The surface this binder covers is mostly loop, with a short stretch of strand along one side. It offers nonpolar side chains, exposed backbone, and a scattering of lysines and arginines. It belongs to the acyl-CoA thioester hydrolase YbgC from Bacteroidota, and the binder is a helical miniprotein of 81 residues.

The target sequence, possibly a single domain of the protein: MIEHEMKYRVLYADTDAMGVMYYANYLRIYEAARADFMRKLGFSFSEAATKGIVCPAINVNLEYHRFAQFDQEVTVKTCVKEIPRVKFVFHQKMYDKDNNLLNSAIITLGFVNTEKFKAVRCPEWILRYFEG

The starting binder: SLTPAQFRQDMAEKAEVLIAMAKRVRTPEEKKIVKKLVRNLLDDNAGLKAKYGAYVAEDNEGITPAQIVAILRLIIRDLRQ

Modelled complex:
Amino acid sequence: MIEHEMKYRVLYADTDAMGVMYYANYLRIYEAARADFMRKLGFSFSEAATKGIVCPAINVNLEYHRFAQFDQEVTVKTCVKEIPRVKFVFHQKMYDKDNNLLNSAIITLGFVNTEKFKAVRCPEWILRYFEG
Amino acid sequence: SLTPAQFRQDMAEKAEVLIAMAKRVRTPEEKKIVKKLVRNLLDDNAGLKAKYGAYVAEDNEGITPAQIVAILRLIIRDLRQ
């Protein structure tokens, strides 16, 4: 199990007409957190793409608990609980400064080799970041 | 190395990835890509290739994305028996 945190300040541009975060923007912020997480491990999704590996989203499950508001600082926690094989599963949660849960997500990606046109297991050069 | 059961489980999960992609097909070009992905999946299992390969053959231009999803669900069913 490997974990990551990212701080994010809710922008006015993230909010809807009611002054709370528009429901879809949680997904964009979670993507930023996953990208930051991979870079801190030592690779990026763009590096994977140059090596012919793309990670399409195959399922997204979100739960909305409390609204995030303009100018609120939130903490995004991202966890990979299982070593990726065919699926790459992220458990992501968003908290306020008092550790109240605002949002939670389970985001499942696959692996596709774009040079061979095959769905594949997690490549060994990615897998090693999660073993050990 | 994978056991036969692990290999079948991997193959079923790969089929699930392809279902998600097939559901999002909007163009003939995208359909051709997904069909190729399914053919390449079937290359790993001679029995399933024999049973389902003709449905996803390159020259079967009439197959719909919904039919591709249905074939992939049958592949998963067969892998889990």

Every structure and effect here comes from computational prediction, and none from measurement. At the start, the binder's first helix lies across the target's I58, V86 and K87 and reaches R121, while its second helix meets the target's loop from K116 to K118. Each variant makes one substitution in the template, the best design so far, and is compared with it.

Does Q9->R improve the fit with the target? No, predicted binding is essentially unchanged. Position 9 is on the binder's first helix, and neither glutamine nor arginine keeps a steady contact with the target, so the added charge has no evident partner. The template keeps Q9.

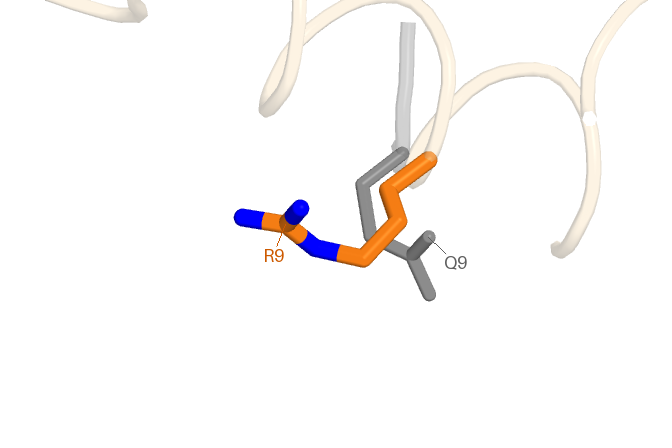
Q9->R, with the old side chain in gray and the new in orange; target residues, blue in these close-ups, are too distant to appear. The close-ups each come from a single predicted structure, whose polar contacts are dashed; the text follows the consensus of the predictions, so the two can differ.

We need a binder at least as good as the template, so does L18->E clear that bar? Yes, it roughly matches it in the prediction. Leucine, on the first helix, only grazes the target's A119, and glutamate does the same, while the binder's V17 gains contact with that alanine. So marginal a contact apparently does not need a nonpolar side chain. A tie leaves the template as it is.

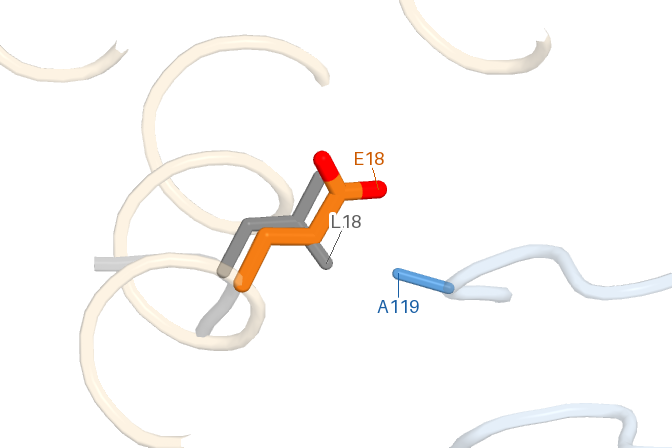
L18->E beside the target's A119.

True or false: with N40->V, the binder no longer holds the target as well as the template does? True, it is predicted to bind far less well. From the second helix, asparagine hydrogen-bonds to the backbone of the target's K116 and F117 and rests against K118. Valine keeps the K118 contact, but its side chain cannot form hydrogen bonds, which probably explains the loss.

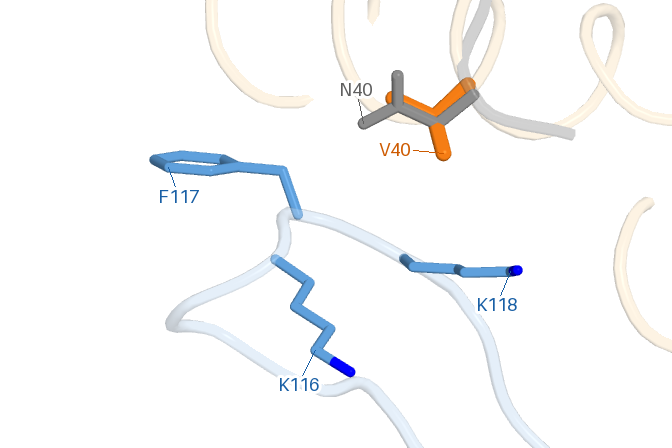
N40->V with the target's K116, F117 and K118.

What is the verdict on D10->Y: tighter, looser or the same? Much looser, by prediction. Aspartate, on the first helix, lies against the target's V86 and R121 and forms a salt bridge with that arginine. With tyrosine, the binder cannot be placed reliably on the target. Either the missing charge or the bulky ring could be responsible.

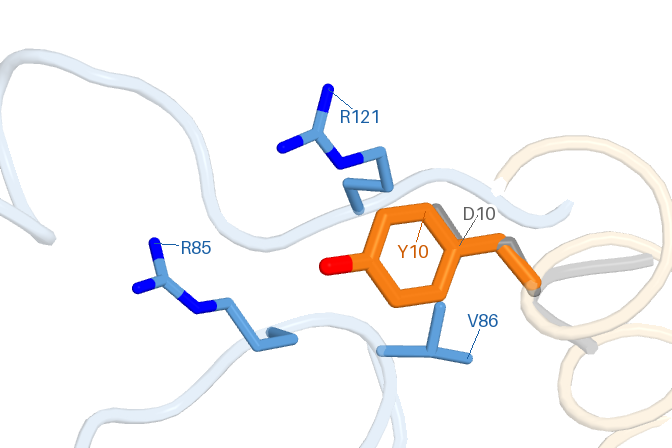
D10->Y with the target's R85, V86 and R121.

If E13->P goes into the binder, is the complex more or less stable? It is computed to be far less stable. Glutamate rests against the target's V86 and K87, whereas the proline variant has no dependable bound arrangement. Proline lacks the backbone NH that a helix needs, so it may distort the first helix as well as remove those contacts.

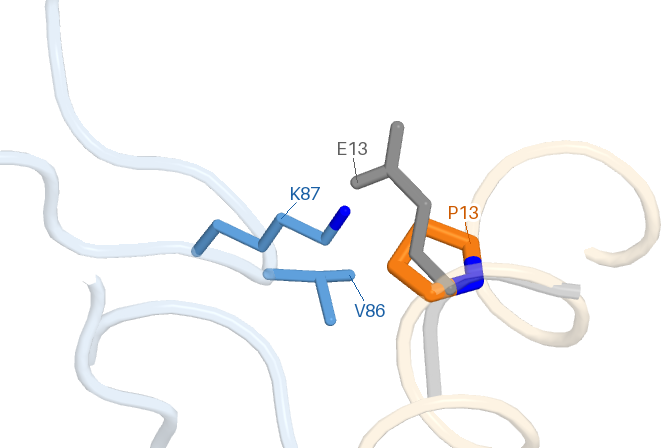
E13->P, with the variant laid onto the earlier design's pose, near the target's V86 and K87.

Does D10->Q make a better match for the target? No, predicted binding worsens sharply, and again the binder's placement is uncertain. Glutamine is polar and much smaller than tyrosine, but it too is neutral and cannot replace the salt bridge to the target's R121. Together, the two variants suggest that the negative charge matters here.

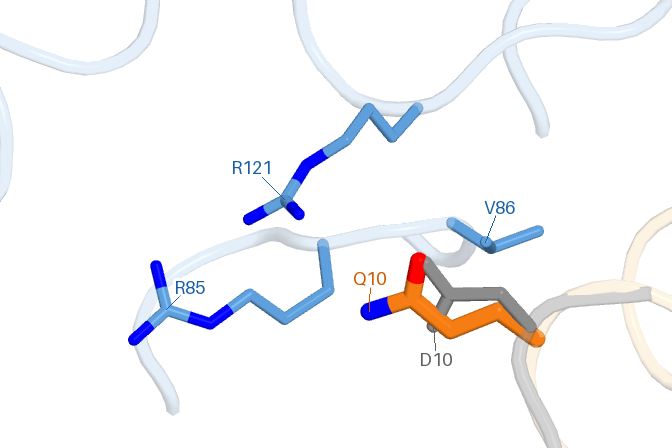
D10->Q with the target's R85, V86 and R121.

Is L18->Y at least as good as the template? No, the prediction falls far short, with no trustworthy position for the binder. Leucine's faint contact with the target's A119 does not explain so large a drop. Since glutamate is tolerated here, the trouble may be the size of the ring, either at the interface or within the binder's own fold.

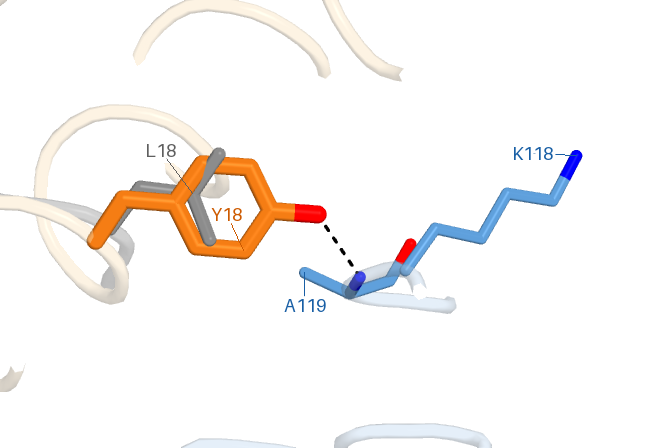
L18->Y near the target's K118 and A119.

Is it true that K14->D leaves the binder weaker than the template? It is, and by a wide predicted margin. Lysine, on the first helix, lies against the target's V86, A119 and V120, while the aspartate variant settles into no convincing complex. These neighbours are nonpolar and probably suit lysine's long hydrocarbon stem much better than a short, charged side chain.

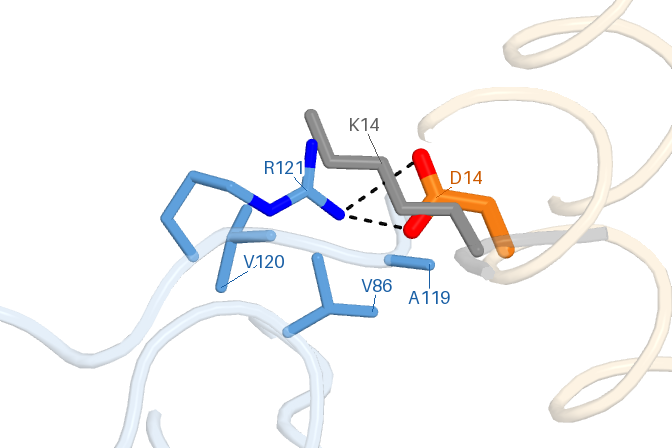
K14->D with the target's V86, A119, V120 and R121.

Tighter, looser or the same with K14->M? Tighter, the prediction says. Methionine keeps lysine's contacts with the target's V86, A119 and V120 and adds one with R121. It offers similar length without a positive charge next to that arginine. The likely lesson, which also fits aspartate, is that this site favors a long nonpolar chain. This variant becomes the template.

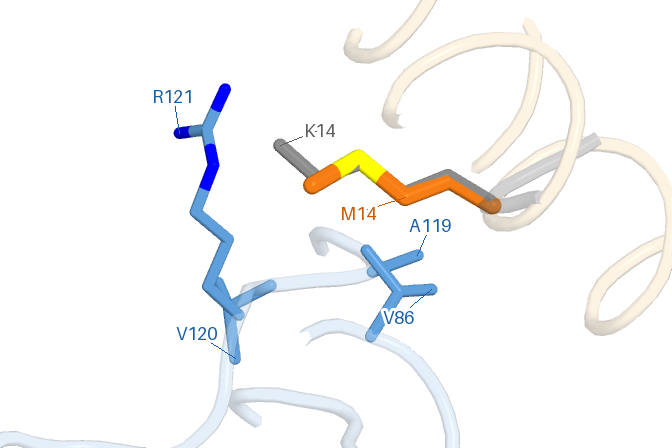
K14->M with the target's V86, A119, V120 and R121.

Would N40->F make the complex more or less stable? Much less stable, as modelled. Phenylalanine lies against the target's F117 but gives up the hydrogen bonds to the backbone of K116 and F117. A new contact elsewhere, between the binder's F7 and the target's R121, does not compensate. Small and large nonpolar replacements now both point to the importance of asparagine's amide.

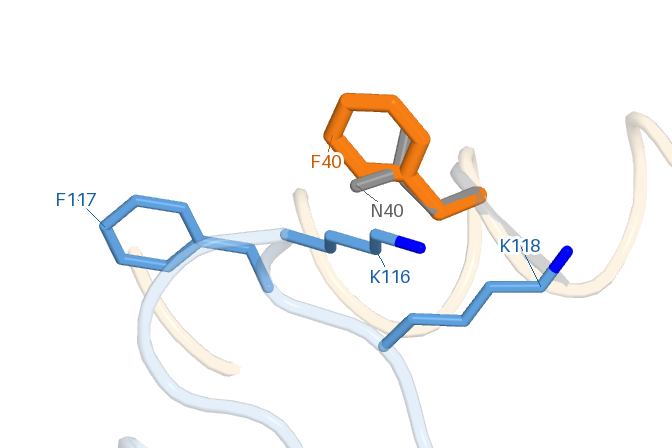
N40->F with the target's K116, F117 and K118.

Does M21->N improve complementarity? No, binding is predicted to worsen. Both residues, on the first helix, only brush the target's P56 and V112, so the contacts do not explain the difference. Asparagine may be less suited to nonpolar neighbours, and it is generally less comfortable in a helix than methionine.

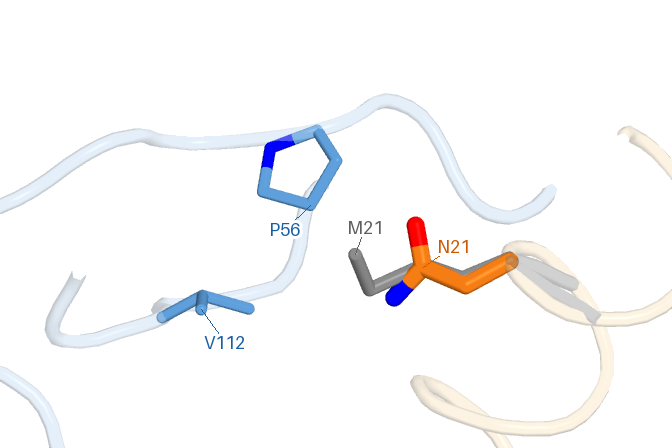
M21->N near the target's P56 and V112.

Can E13->W hold its own against the template? No, it falls well short in the prediction. Tryptophan keeps the contacts with the target's V86 and K87, reaches I58 and T108, and hydrogen-bonds to the backbone of V86. Meanwhile, the binder's M14 loses touch with V86, its V17 loses G110, and its E16 loses a salt bridge with K87. The large ring seems to win its contacts by displacing the rest of the helix.

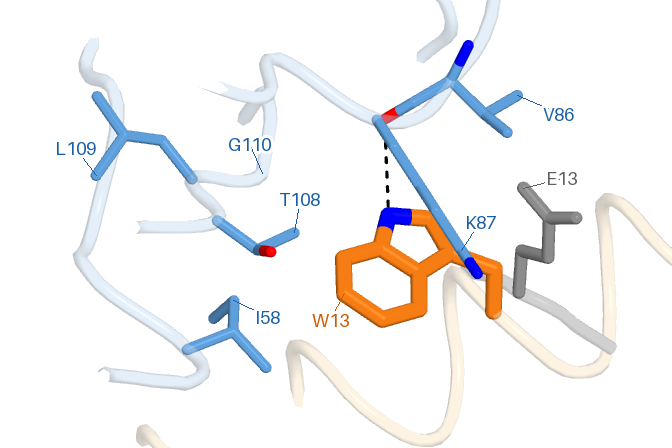
E13->W with the target's I58, V86, K87, T108 and G110.

True or false: V17->F binds less well than the template? True, and the predicted loss is large. Valine, on the first helix, fits against the target's I58 and G110. Phenylalanine keeps I58 and reaches P56, V112 and A119, but leaves G110, while the binder's F7 gains contact with R121. Glycine has no side chain and allows a close approach, so the ring is probably too large for the spot valine fills.

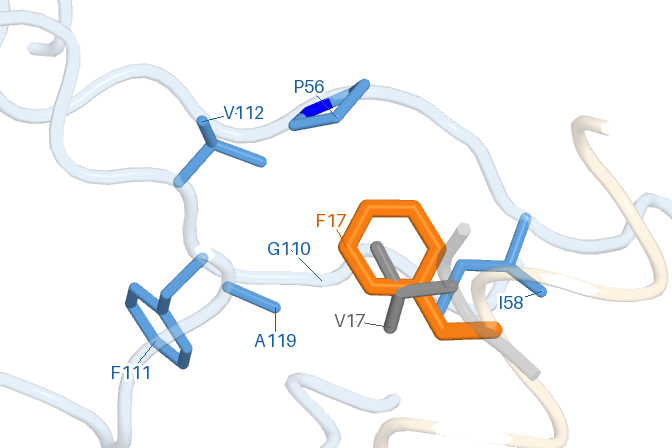
V17->F with the target's P56, I58, G110, V112 and A119.

And the verdict on L37->F? Predicted binding is tighter. From the second helix, leucine rests against the target's F117 and K118, and phenylalanine keeps both while extending to V112. There appears to be room here for a ring to cover more nonpolar surface. The substitution is carried forward, so the template now holds M14 and F37.

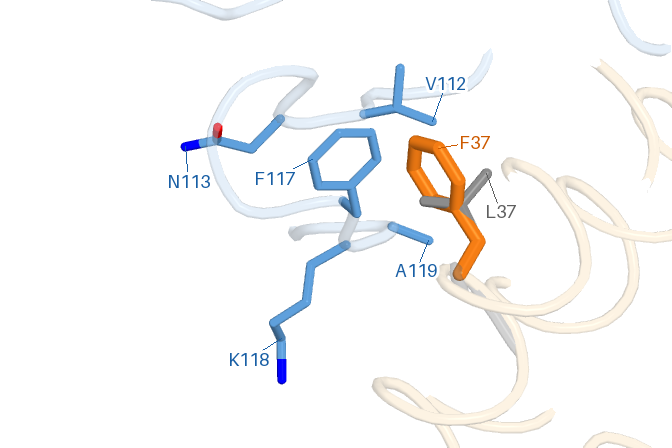
L37->F with the target's V112, F117 and K118.

With F37->Y, does the complex gain or lose stability? Neither, as it is modelled to be about equally stable. Tyrosine meets the same target residues, V112, F117 and K118. The shared ring seems to do the work, with the hydroxyl bringing no evident benefit or cost. The template keeps F37.

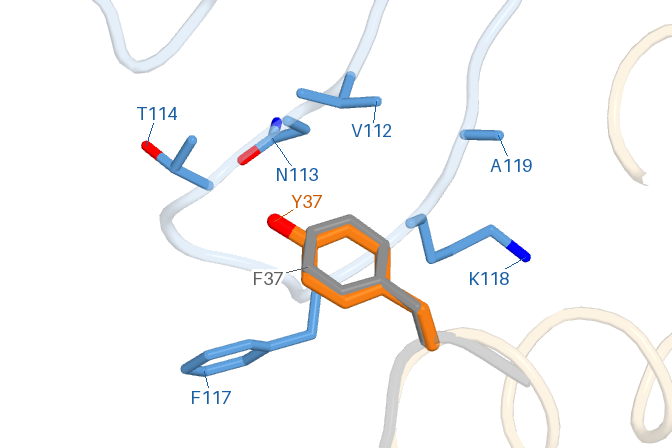
F37->Y with the target's V112, F117 and K118.

Does V17->I improve the fit? No, predicted binding stays about the same. Isoleucine sits against the target's I58 and G110, just as valine does. The site apparently accepts one more carbon on a branched side chain, though not an aromatic ring. V17 stays.

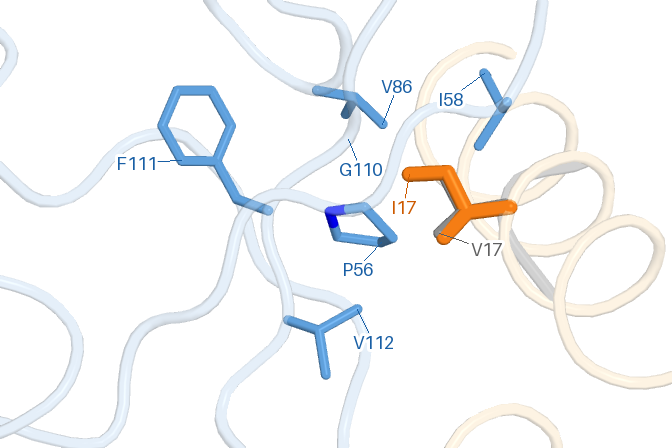
V17->I with the target's I58 and G110.

Does F7->E meet the standard the template sets? Yes, the prediction puts them about level. Phenylalanine, early in the first helix, has only a glancing contact with the target's R121, and so does glutamate. Opposite charges might be expected to pair, but no salt bridge appears, and the template keeps F7.

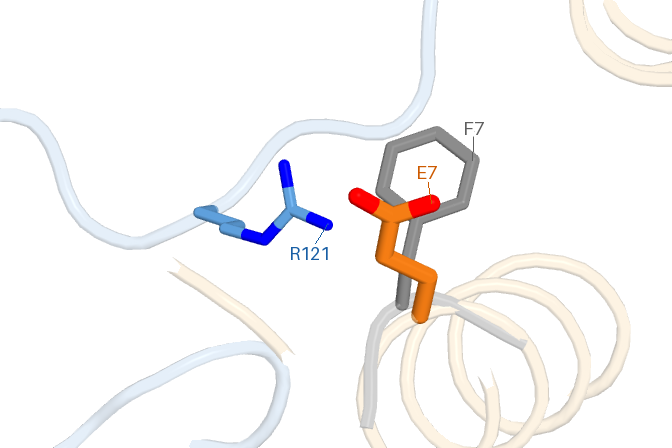
F7->E near the target's R121.

Is it true that G47->D weakens the binder's hold? No, it is predicted to bind about as well. Position 47 is in the third helix, where neither residue has a lasting contact with the target. The extra negative charge seems too remote to matter, and G47 remains.

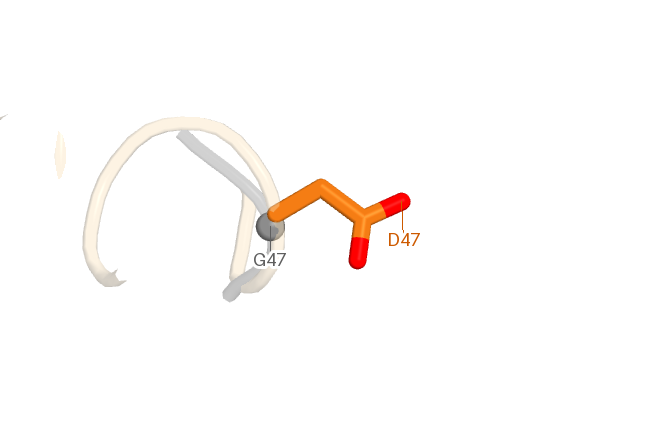
G47->D, with no target residue close enough to be drawn.

Is binding tighter, looser or the same with I33->V? About the same, as computed. Both side chains, on the second helix, lie against the target's F117, so isoleucine's extra carbon appears dispensable. The template keeps I33.

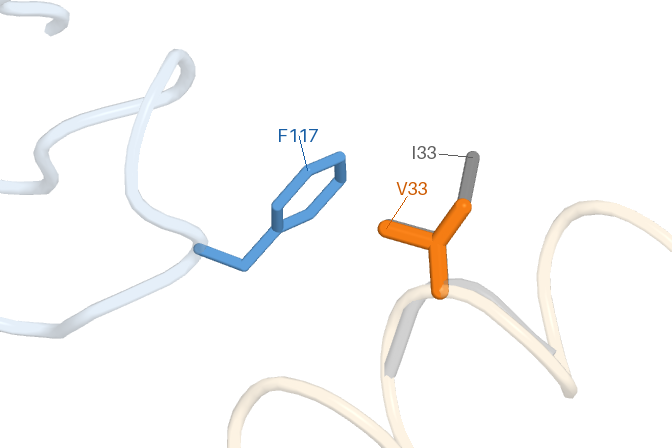
I33->V beside the target's F117.

The best design overall therefore carries K14->M and L37->F. It is predicted to bind far better than the starting design, with a confidently modelled interface.

Its sequence: SLTPAQFRQDMAEMAEVLIAMAKRVRTPEEKKIVKKFVRNLLDDNAGLKAKYGAYVAEDNEGITPAQIVAILRLIIRDLRQ

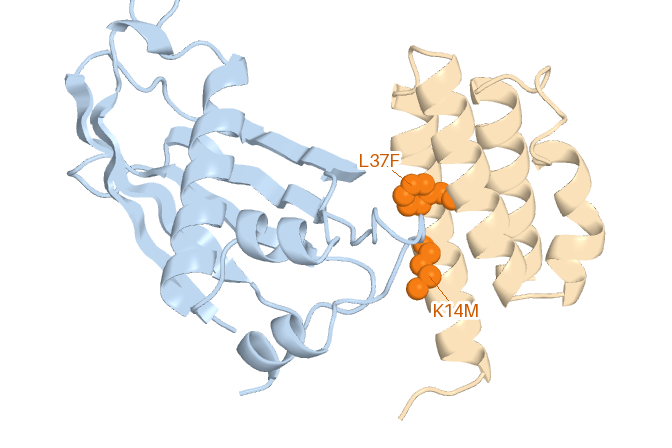
The final complex, with the target in pale blue, the binder in pale orange, and the side chains that differ from the start as orange spheres.

What, then, does this target want from a binder? The predictions favor two polar anchors: D10, which in the final design forms salt bridges with the target's R85 and R121, and N40, which hydrogen-bonds to the backbone of the target's K116 and F117. Between them, they favor nonpolar side chains sized to their sites. That means methionine at 14 against V86, A119, V120 and R121, valine or isoleucine at 17 against I58 and G110, and phenylalanine or tyrosine at 37 against V112, F117 and K118. Isoleucine or valine serves at 33, and E13 and M21 are worth keeping. The binder's E16 and D44 pair with the target's K87 and K118, and its R24 bonds to the backbone of A57, though none of these is tested by substitution.

The predictions count against neutralizing position 10, making 40 nonpolar, placing aspartate at 14, asparagine at 21 or proline at 13, and putting large rings at 13, 17 or 18. Positions 7, 9 and 47 tolerate the changes tried without benefiting. An added contact seems to help only when the side chain fits and leaves the existing ones in place.